The target was a hemerythrin-like domain-containing protein from Magnetospirillum.

Target sequence: MLIVWSQGFDIGHADIDDDHRVVVDIINNLNDSHGDAALVSWALSGLDRYVRRHFAREEALMRAGHYPDLEAHVALHGEFRRQITELRDRWEHKRVPVIEAETLLILAHWWMTHIRHEDPKYVPWVIAPVSVRRLDAA

Starting minibinder sequence: MDRRYNNLFYRLSRFMERIMGDDEYVNAYRVLNLIRKSDRRVARRLLREFERVVRRSPYADEIAEFLRRLIDGEDESDLERFLRRLERRA

Modelled complex:
């Protein structure tokens, strides 16, 4: 198991926290695939689709909450999605015979750093009481 | 579940990806992967959750029936025939 989930990783939004756990599960499944090509393909498909849906949900929440650093956060999302899409493409077109351990560590490190250190920054704009915020800034 | 079914799980997931919307697929994907990783007893309980998650999907009854037969240990060749028939309908 590459990542061990901790309750301390929750940001306090049920749907987002669930998405975070699912992506962790997918990364762990990819790590555990042990040369089973069907499992690798299945995990990469799930990772690609789940991450895209998850980032879209976060970006919609940040936009609705008028998070001032939205553009920078979207750029981080775009870079990770590109890396996932490229990895899936290399695998599906047989340009790599296995997913290297270093690649998995890079994915895991990025994901955990992002959900622990970047995502909490938007929380006051998404979860905090709306009545004390300037919603008209959108 | 038995590793001999891994390709069948992947093929079912690929079919689901083709026919489901994004939110529905990712929710079904999660439960399907838990079923794959479980023993038969736990997988039978998870099948109830899977059925709930996919209940509004096209072919929900057929997808759930395929998975029930797989969990019950039906022969791989019979499962392949079932899945091919399901794949052809979409």
């Amino acid at each position: 198991m590459l990542i061990v989930w901790s309750q301390g990783f929750d940001i306090g939004h049920a749907d987002i926290d669930d998405d975070h756990r699912v992506v962790v599960d997918i990364i762990n499944n990819l790590n555990d695939s042990h040369g089973d090509a069907a499992l690798v393909s299945w995990a990469l498909s799930g990772l690609d689709r789940y991450v895209r849906r998850h980032f879209a949900r976060e970006e919609a929440l940040m936009r609705a909450g008028h998070y001032p650093d939205l553009e920078a956060h979207v750029a981080l999302h775009g870079e990770f999605r590109r890396q996932i899409t490229e990895l899936r493409d290399r695998w599906e077109h047989k340009r790599v015979p296995v997913i290297e351990a270093e690649t998995l560590l890079i994915l895991a490190h990025w994901w955990m750093t992002h959900i622990r250190h970047e995502d909490p920054k938007y929380v006051p704009w998404v979860i905090a009481p709306v009545s004390v915020r300037r919603l008209d800034a959108a | 579940m038995d590793r001999r079914y891994n390709n069948l799980f992947y093929r079912l997931s690929r079919f689901m990806e083709r026919i489901m919307g994004d939110d529905e697929y990712v929710n079904a994907y999660r439960v399907l992967n838990l079923i794959r990783k479980s023993d038969r007893r736990v997988a039978r309980r998870l099948l109830r959750e899977f059925e709930r998650v996919v209940r509004r999907s096209p072919y929900a009854d057929e997808i759930a029936e395929f998975l029930r037969r797989l969990i019950d240990g039906e022969d791989e060749s019979d499962l392949e025939r079932f899945l091919r028939r399901l794949e052809r309908r979409a």

Every structure and every shift in binding described here was computed, and none was checked by measurement.

## Trial 1: R30→Y

We began on the binder's second helix with R30→Y. The arginine had formed a salt bridge with target D18 and rested against V22. The variant was predicted to perform worse than the starting sequence, which remained our working design. Tyrosine still touched V22, so losing the charge pair was the likely cost.

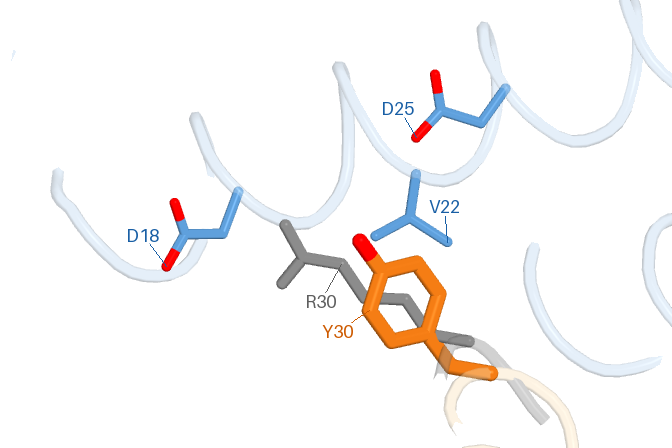
R30→Y, with the old side chain in gray, the new one in orange, and target D18, V22 and D25 in blue. The close-ups each come from a single predicted structure, whose polar contacts are dashed; the text goes by what most predictions agree on, which may be fewer bonds.

## Trial 2: N7→H

On the first helix, N7→H replaced an asparagine that lay against target A38. With histidine introduced, predicted affinity held steady, and the change was set aside. Histidine only grazed A38, suggesting that this contact contributed little.

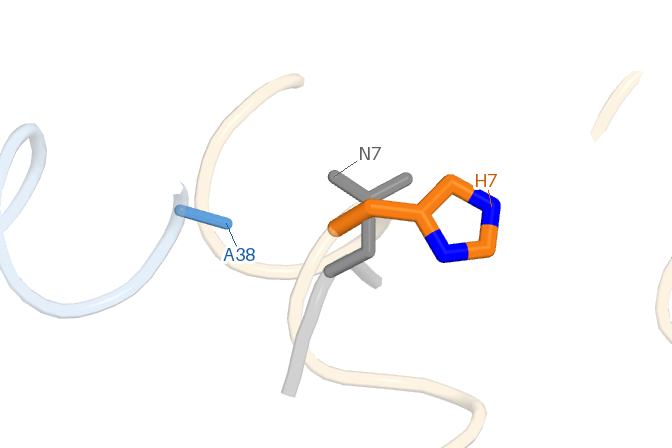
N7→H beside target A38.

## Trial 3: N7→S

What happened with N7→S, a smaller side chain opposite target A38? Modelled binding stayed put, and so did the working design. Serine, too, hardly reached A38, so the position seemed tolerant of different sizes.

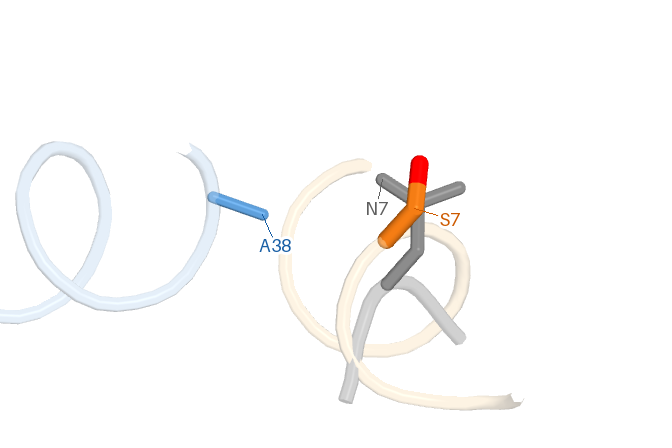
N7→S beside target A38.

## Trial 4: R30→N

R30→N put a short, neutral amide where arginine had reached target D18 and V22. In the prediction, this variant performed far worse than the working design. No reliable bound arrangement emerged, so we could only suspect the missing salt bridge.

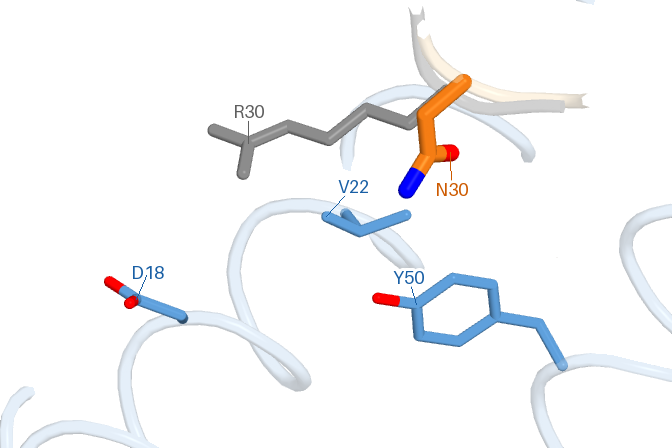
R30→N with target D18, V22 and Y50.

## Trial 5: R30→I

R30→I offered those same target residues, D18 and V22, a branched hydrophobic side chain. With it, computed affinity fell sharply. The binder could not be placed with confidence, but isoleucine presumably had nothing to offer the aspartate.

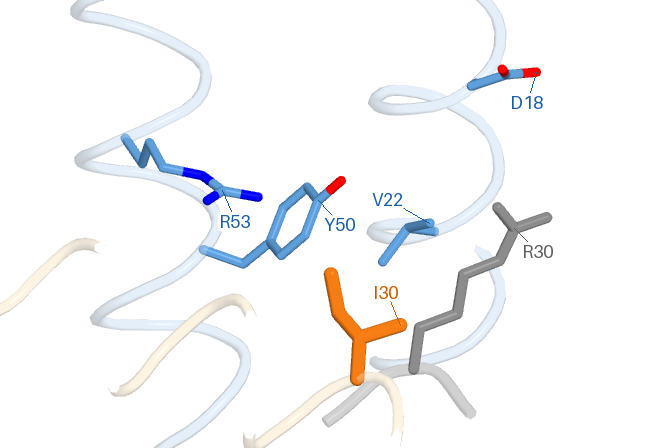
R30→I with target D18, V22, Y50 and R53.

## Trial 6: E17→A

E17→A trimmed a first-helix glutamate that had hydrogen-bonded to target S45 and lain against R49 in a salt bridge. Predicted binding stayed about where it was, and glutamate was retained.

Alanine had only a backbone hydrogen bond to R49. Binder Y10 also lost touch with target A38, and binder Y29 lost its hydrogen bond to target W42. The contacts did not explain why these losses cost so little.

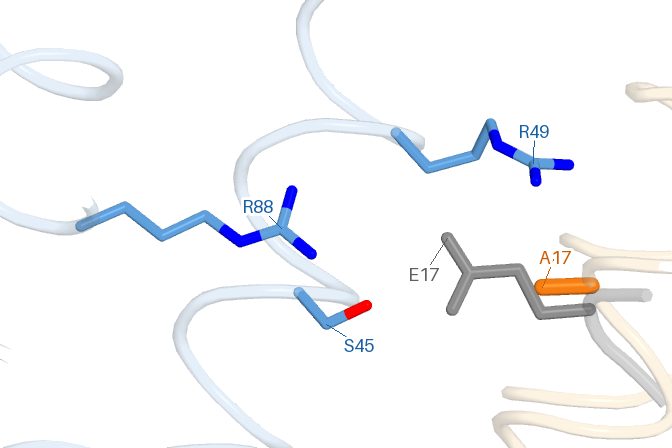
E17→A with target S45, R49 and R88.

## Trial 7: R30→E

R30→E reversed the charge of the residue that met target D18 and V22. Against the target, the variant was predicted to do far worse than the working design. Glutamate instead touched and hydrogen-bonded to target Y50, while binder R3 lost its salt bridge to target D36. Swapping attraction to D18 for repulsion probably contributed.

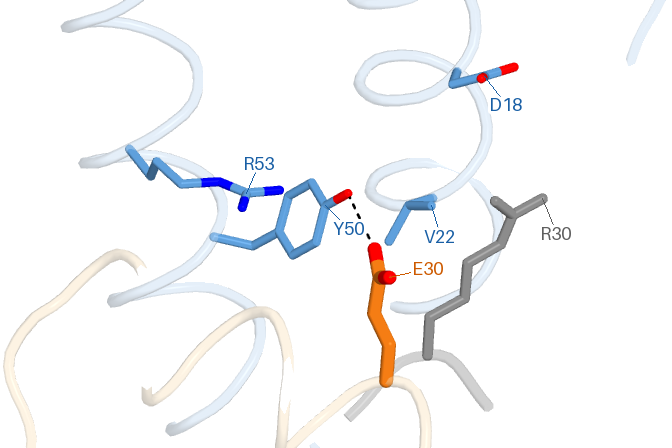
R30→E with target D18, V22, Y50 and R53.

## Trial 8: N33→L

N33→L replaced a second-helix asparagine that had hydrogen-bonded to target N29 and leaned on W42. With leucine introduced, predicted affinity rose, and this became the working design. Leucine gave up the hydrogen bond but kept the W42 contact. A nonpolar side chain plausibly suited the tryptophan ring better, and leucine also favors helices more than asparagine does.

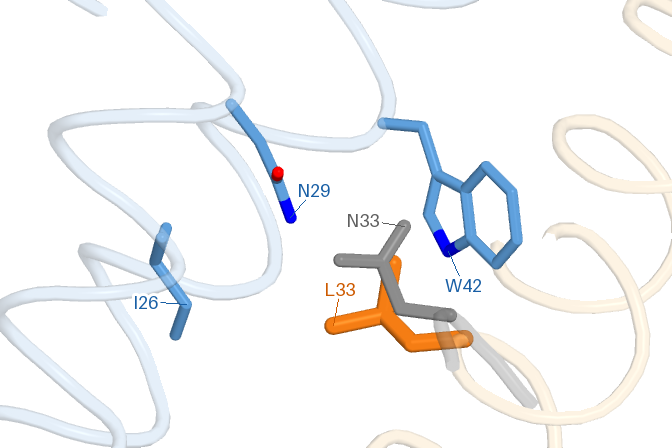
N33→L with target I26, N29 and W42.

## Trial 9: Y29→F

One turn away, Y29→F removed a hydroxyl. The tyrosine had nestled against target I26, W42 and G46 and hydrogen-bonded to the W42 backbone. Modelled binding went down, so tyrosine stayed.

Phenylalanine kept the packing but lost that bond, which pointed to the hydroxyl as useful. A new hydrogen bond from binder R36 to target N29 apparently did not compensate.

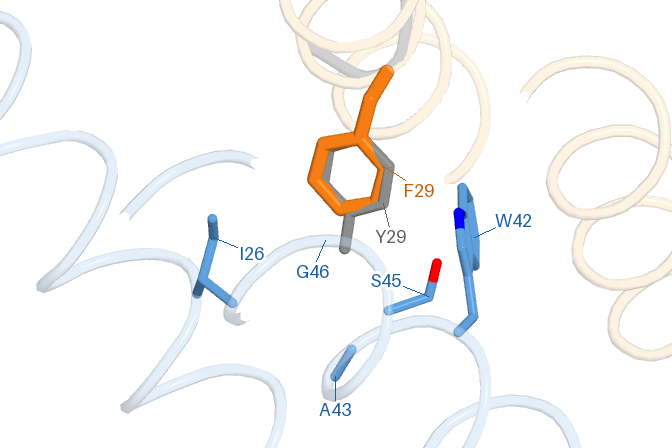
Y29→F with target I26, W42, A43, S45 and G46.

## Trial 10: N6→H

N6→H altered a first-helix residue that hydrogen-bonded to target D36 and touched L39. The variant was predicted to perform worse than the working design and was dropped. Histidine preserved both interactions, so the contacts left the decline unexplained.

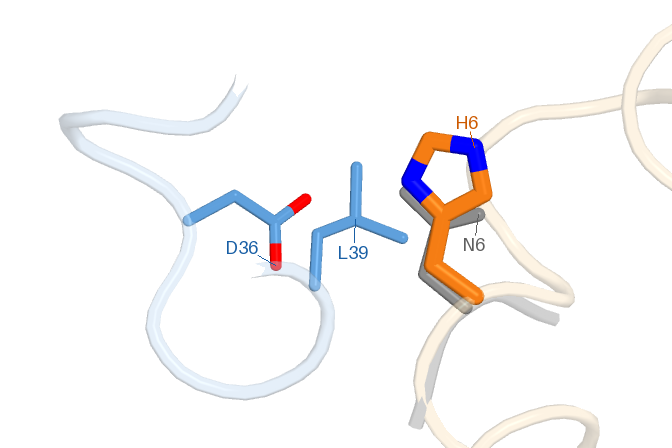
N6→H with target D36 and L39.

## Trial 11: S77→A

S77→A took us to the binder's fifth helix, where serine had no lasting contact with the target. With alanine in place, computed affinity held steady, and the change was not kept. Alanine made no stable contact either, as one might expect away from the interface.

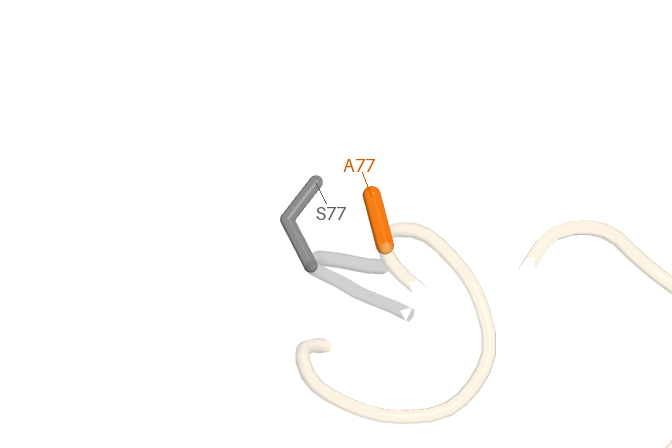
S77→A, with no target residue near enough to be drawn.

## Trial 12: N27→S

N27→S shortened a second-helix asparagine that, in the working design, hydrogen-bonded to target R53. And predicted binding? It stayed put, so asparagine remained. Serine had no persistent partner on the target, suggesting that the bond had been worth little, perhaps because water could replace it.

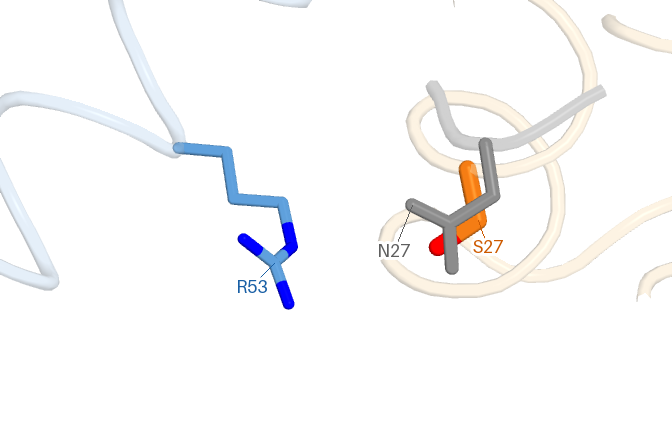
N27→S beside target R53.

## Trial 13: R36→Y

Farther along that helix, R36→Y replaced an arginine lying against target L39 and W42. The variant was predicted to outperform the working design and took its place, carrying N33→L along. Tyrosine touched the same residues. Its ring probably matched this nonpolar patch better than a flexible, charged side chain with no salt bridge to the target.

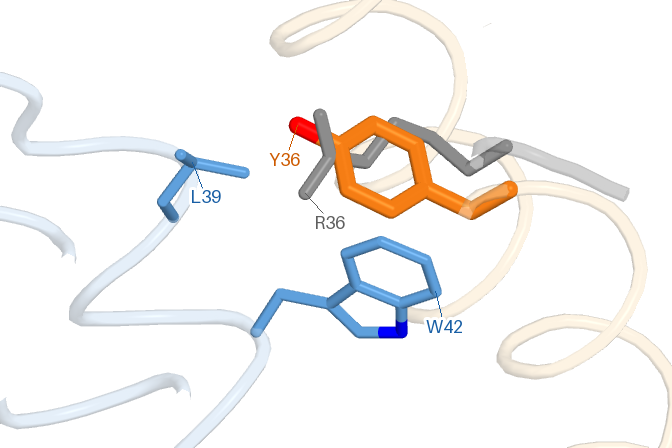
R36→Y with target L39 and W42.

## Trial 14: Y10→R

Y10→R made the opposite exchange on the first helix, where tyrosine covered target A38, S41 and W42. With arginine introduced, modelled affinity fell, and the change was discarded. Arginine reached the same residues, although binder N7 lost contact with A38. This surface seemed to prefer a ring.

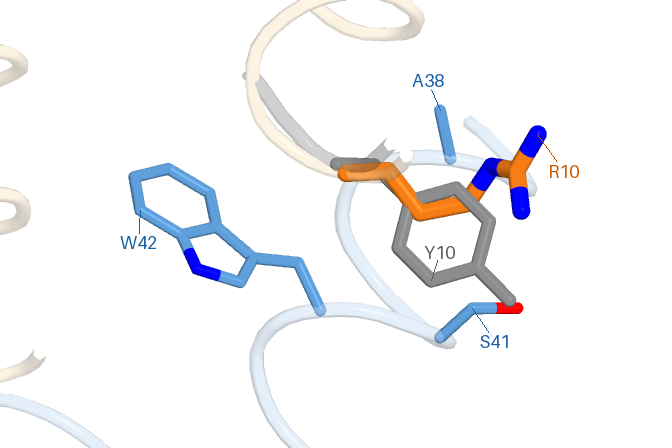
Y10→R with target A38, S41 and W42.

## Trial 15: Y10→M

Y10→M put a flexible, nonpolar side chain where tyrosine met target A38, S41 and W42. Predicted binding went down, and tyrosine stayed.

Methionine kept those neighbors, binder N7 again lost A38, and binder R14 gained a salt bridge to target E92. Since charged and uncharged replacements both fell short, tyrosine's flat, rigid shape was probably what mattered.

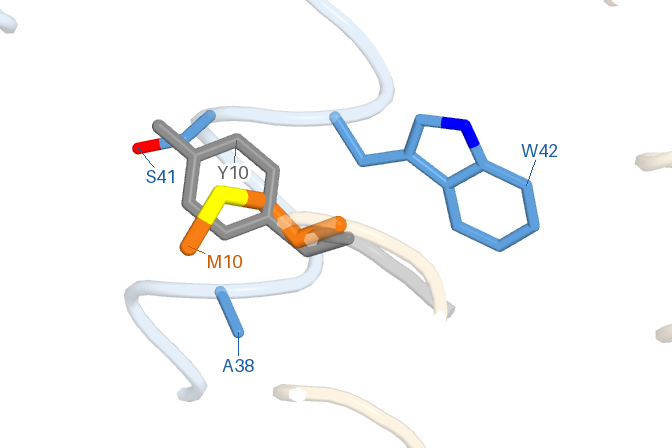
Y10→M with target A38, S41 and W42.

## Trial 16: F9→P

F9→P replaced a first-helix phenylalanine that rested on target W42. In the prediction, the variant performed far worse than the working design.

Proline still touched W42. Elsewhere, binder N7 lost target A38, while binder L33 regained contact with W42 and binder K37 a hydrogen bond to target N29. Proline lacks both an aromatic ring and a backbone amide hydrogen, so it likely covered less of the tryptophan and strained the helix.

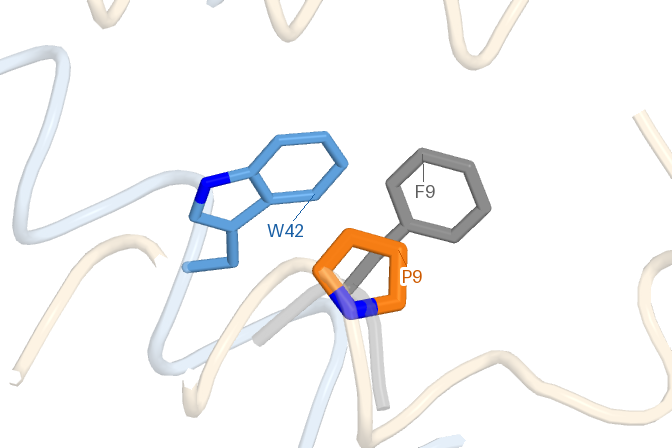
F9→P beside target W42.

## The resulting design

The best design overall carried N33→L and R36→Y. It was predicted to bind far better than the start, and its interface was modelled with confidence.

Final sequence: MDRRYNNLFYRLSRFMERIMGDDEYVNAYRVLLLIYKSDRRVARRLLREFERVVRRSPYADEIAEFLRRLIDGEDESDLERFLRRLERRA

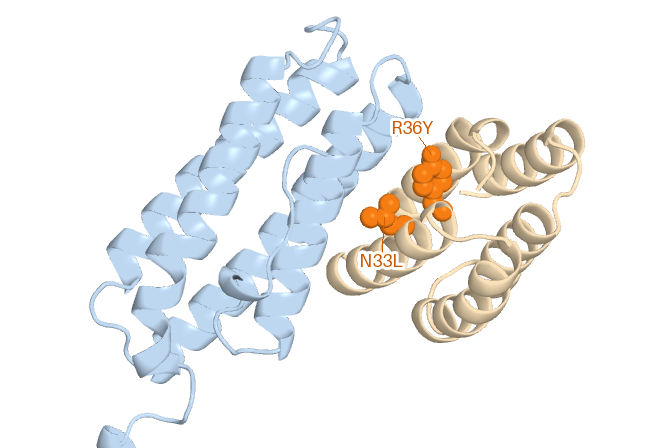
The final complex, with the target in pale blue, the binder in pale orange, and the side chains from N33→L and R36→Y as orange spheres.

## What this target wanted

The predictions favored aromatic and nonpolar side chains around target W42, which binder F9, Y10, Y29, L32 and Y36 surrounded while S13 supplied a hydrogen bond. Tyrosine beat arginine at binder positions 10 and 36, methionine at 10, and phenylalanine at 29, where its hydroxyl reached the target backbone. Leucine was preferred to asparagine at 33, although its W42 contact did not persist in the final model.

Beyond that patch, the predictions favored keeping binder N6 and especially R30, opposite target D18. Every replacement for that arginine did worse, tyrosine least severely. Other polar contacts seemed more dispensable, since the changes at binder positions 17 and 27 made little difference, like those at 7 and 77. The main things to avoid, by these predictions, were removing or reversing the positive charge at binder position 30 and putting proline into the first helix at position 9.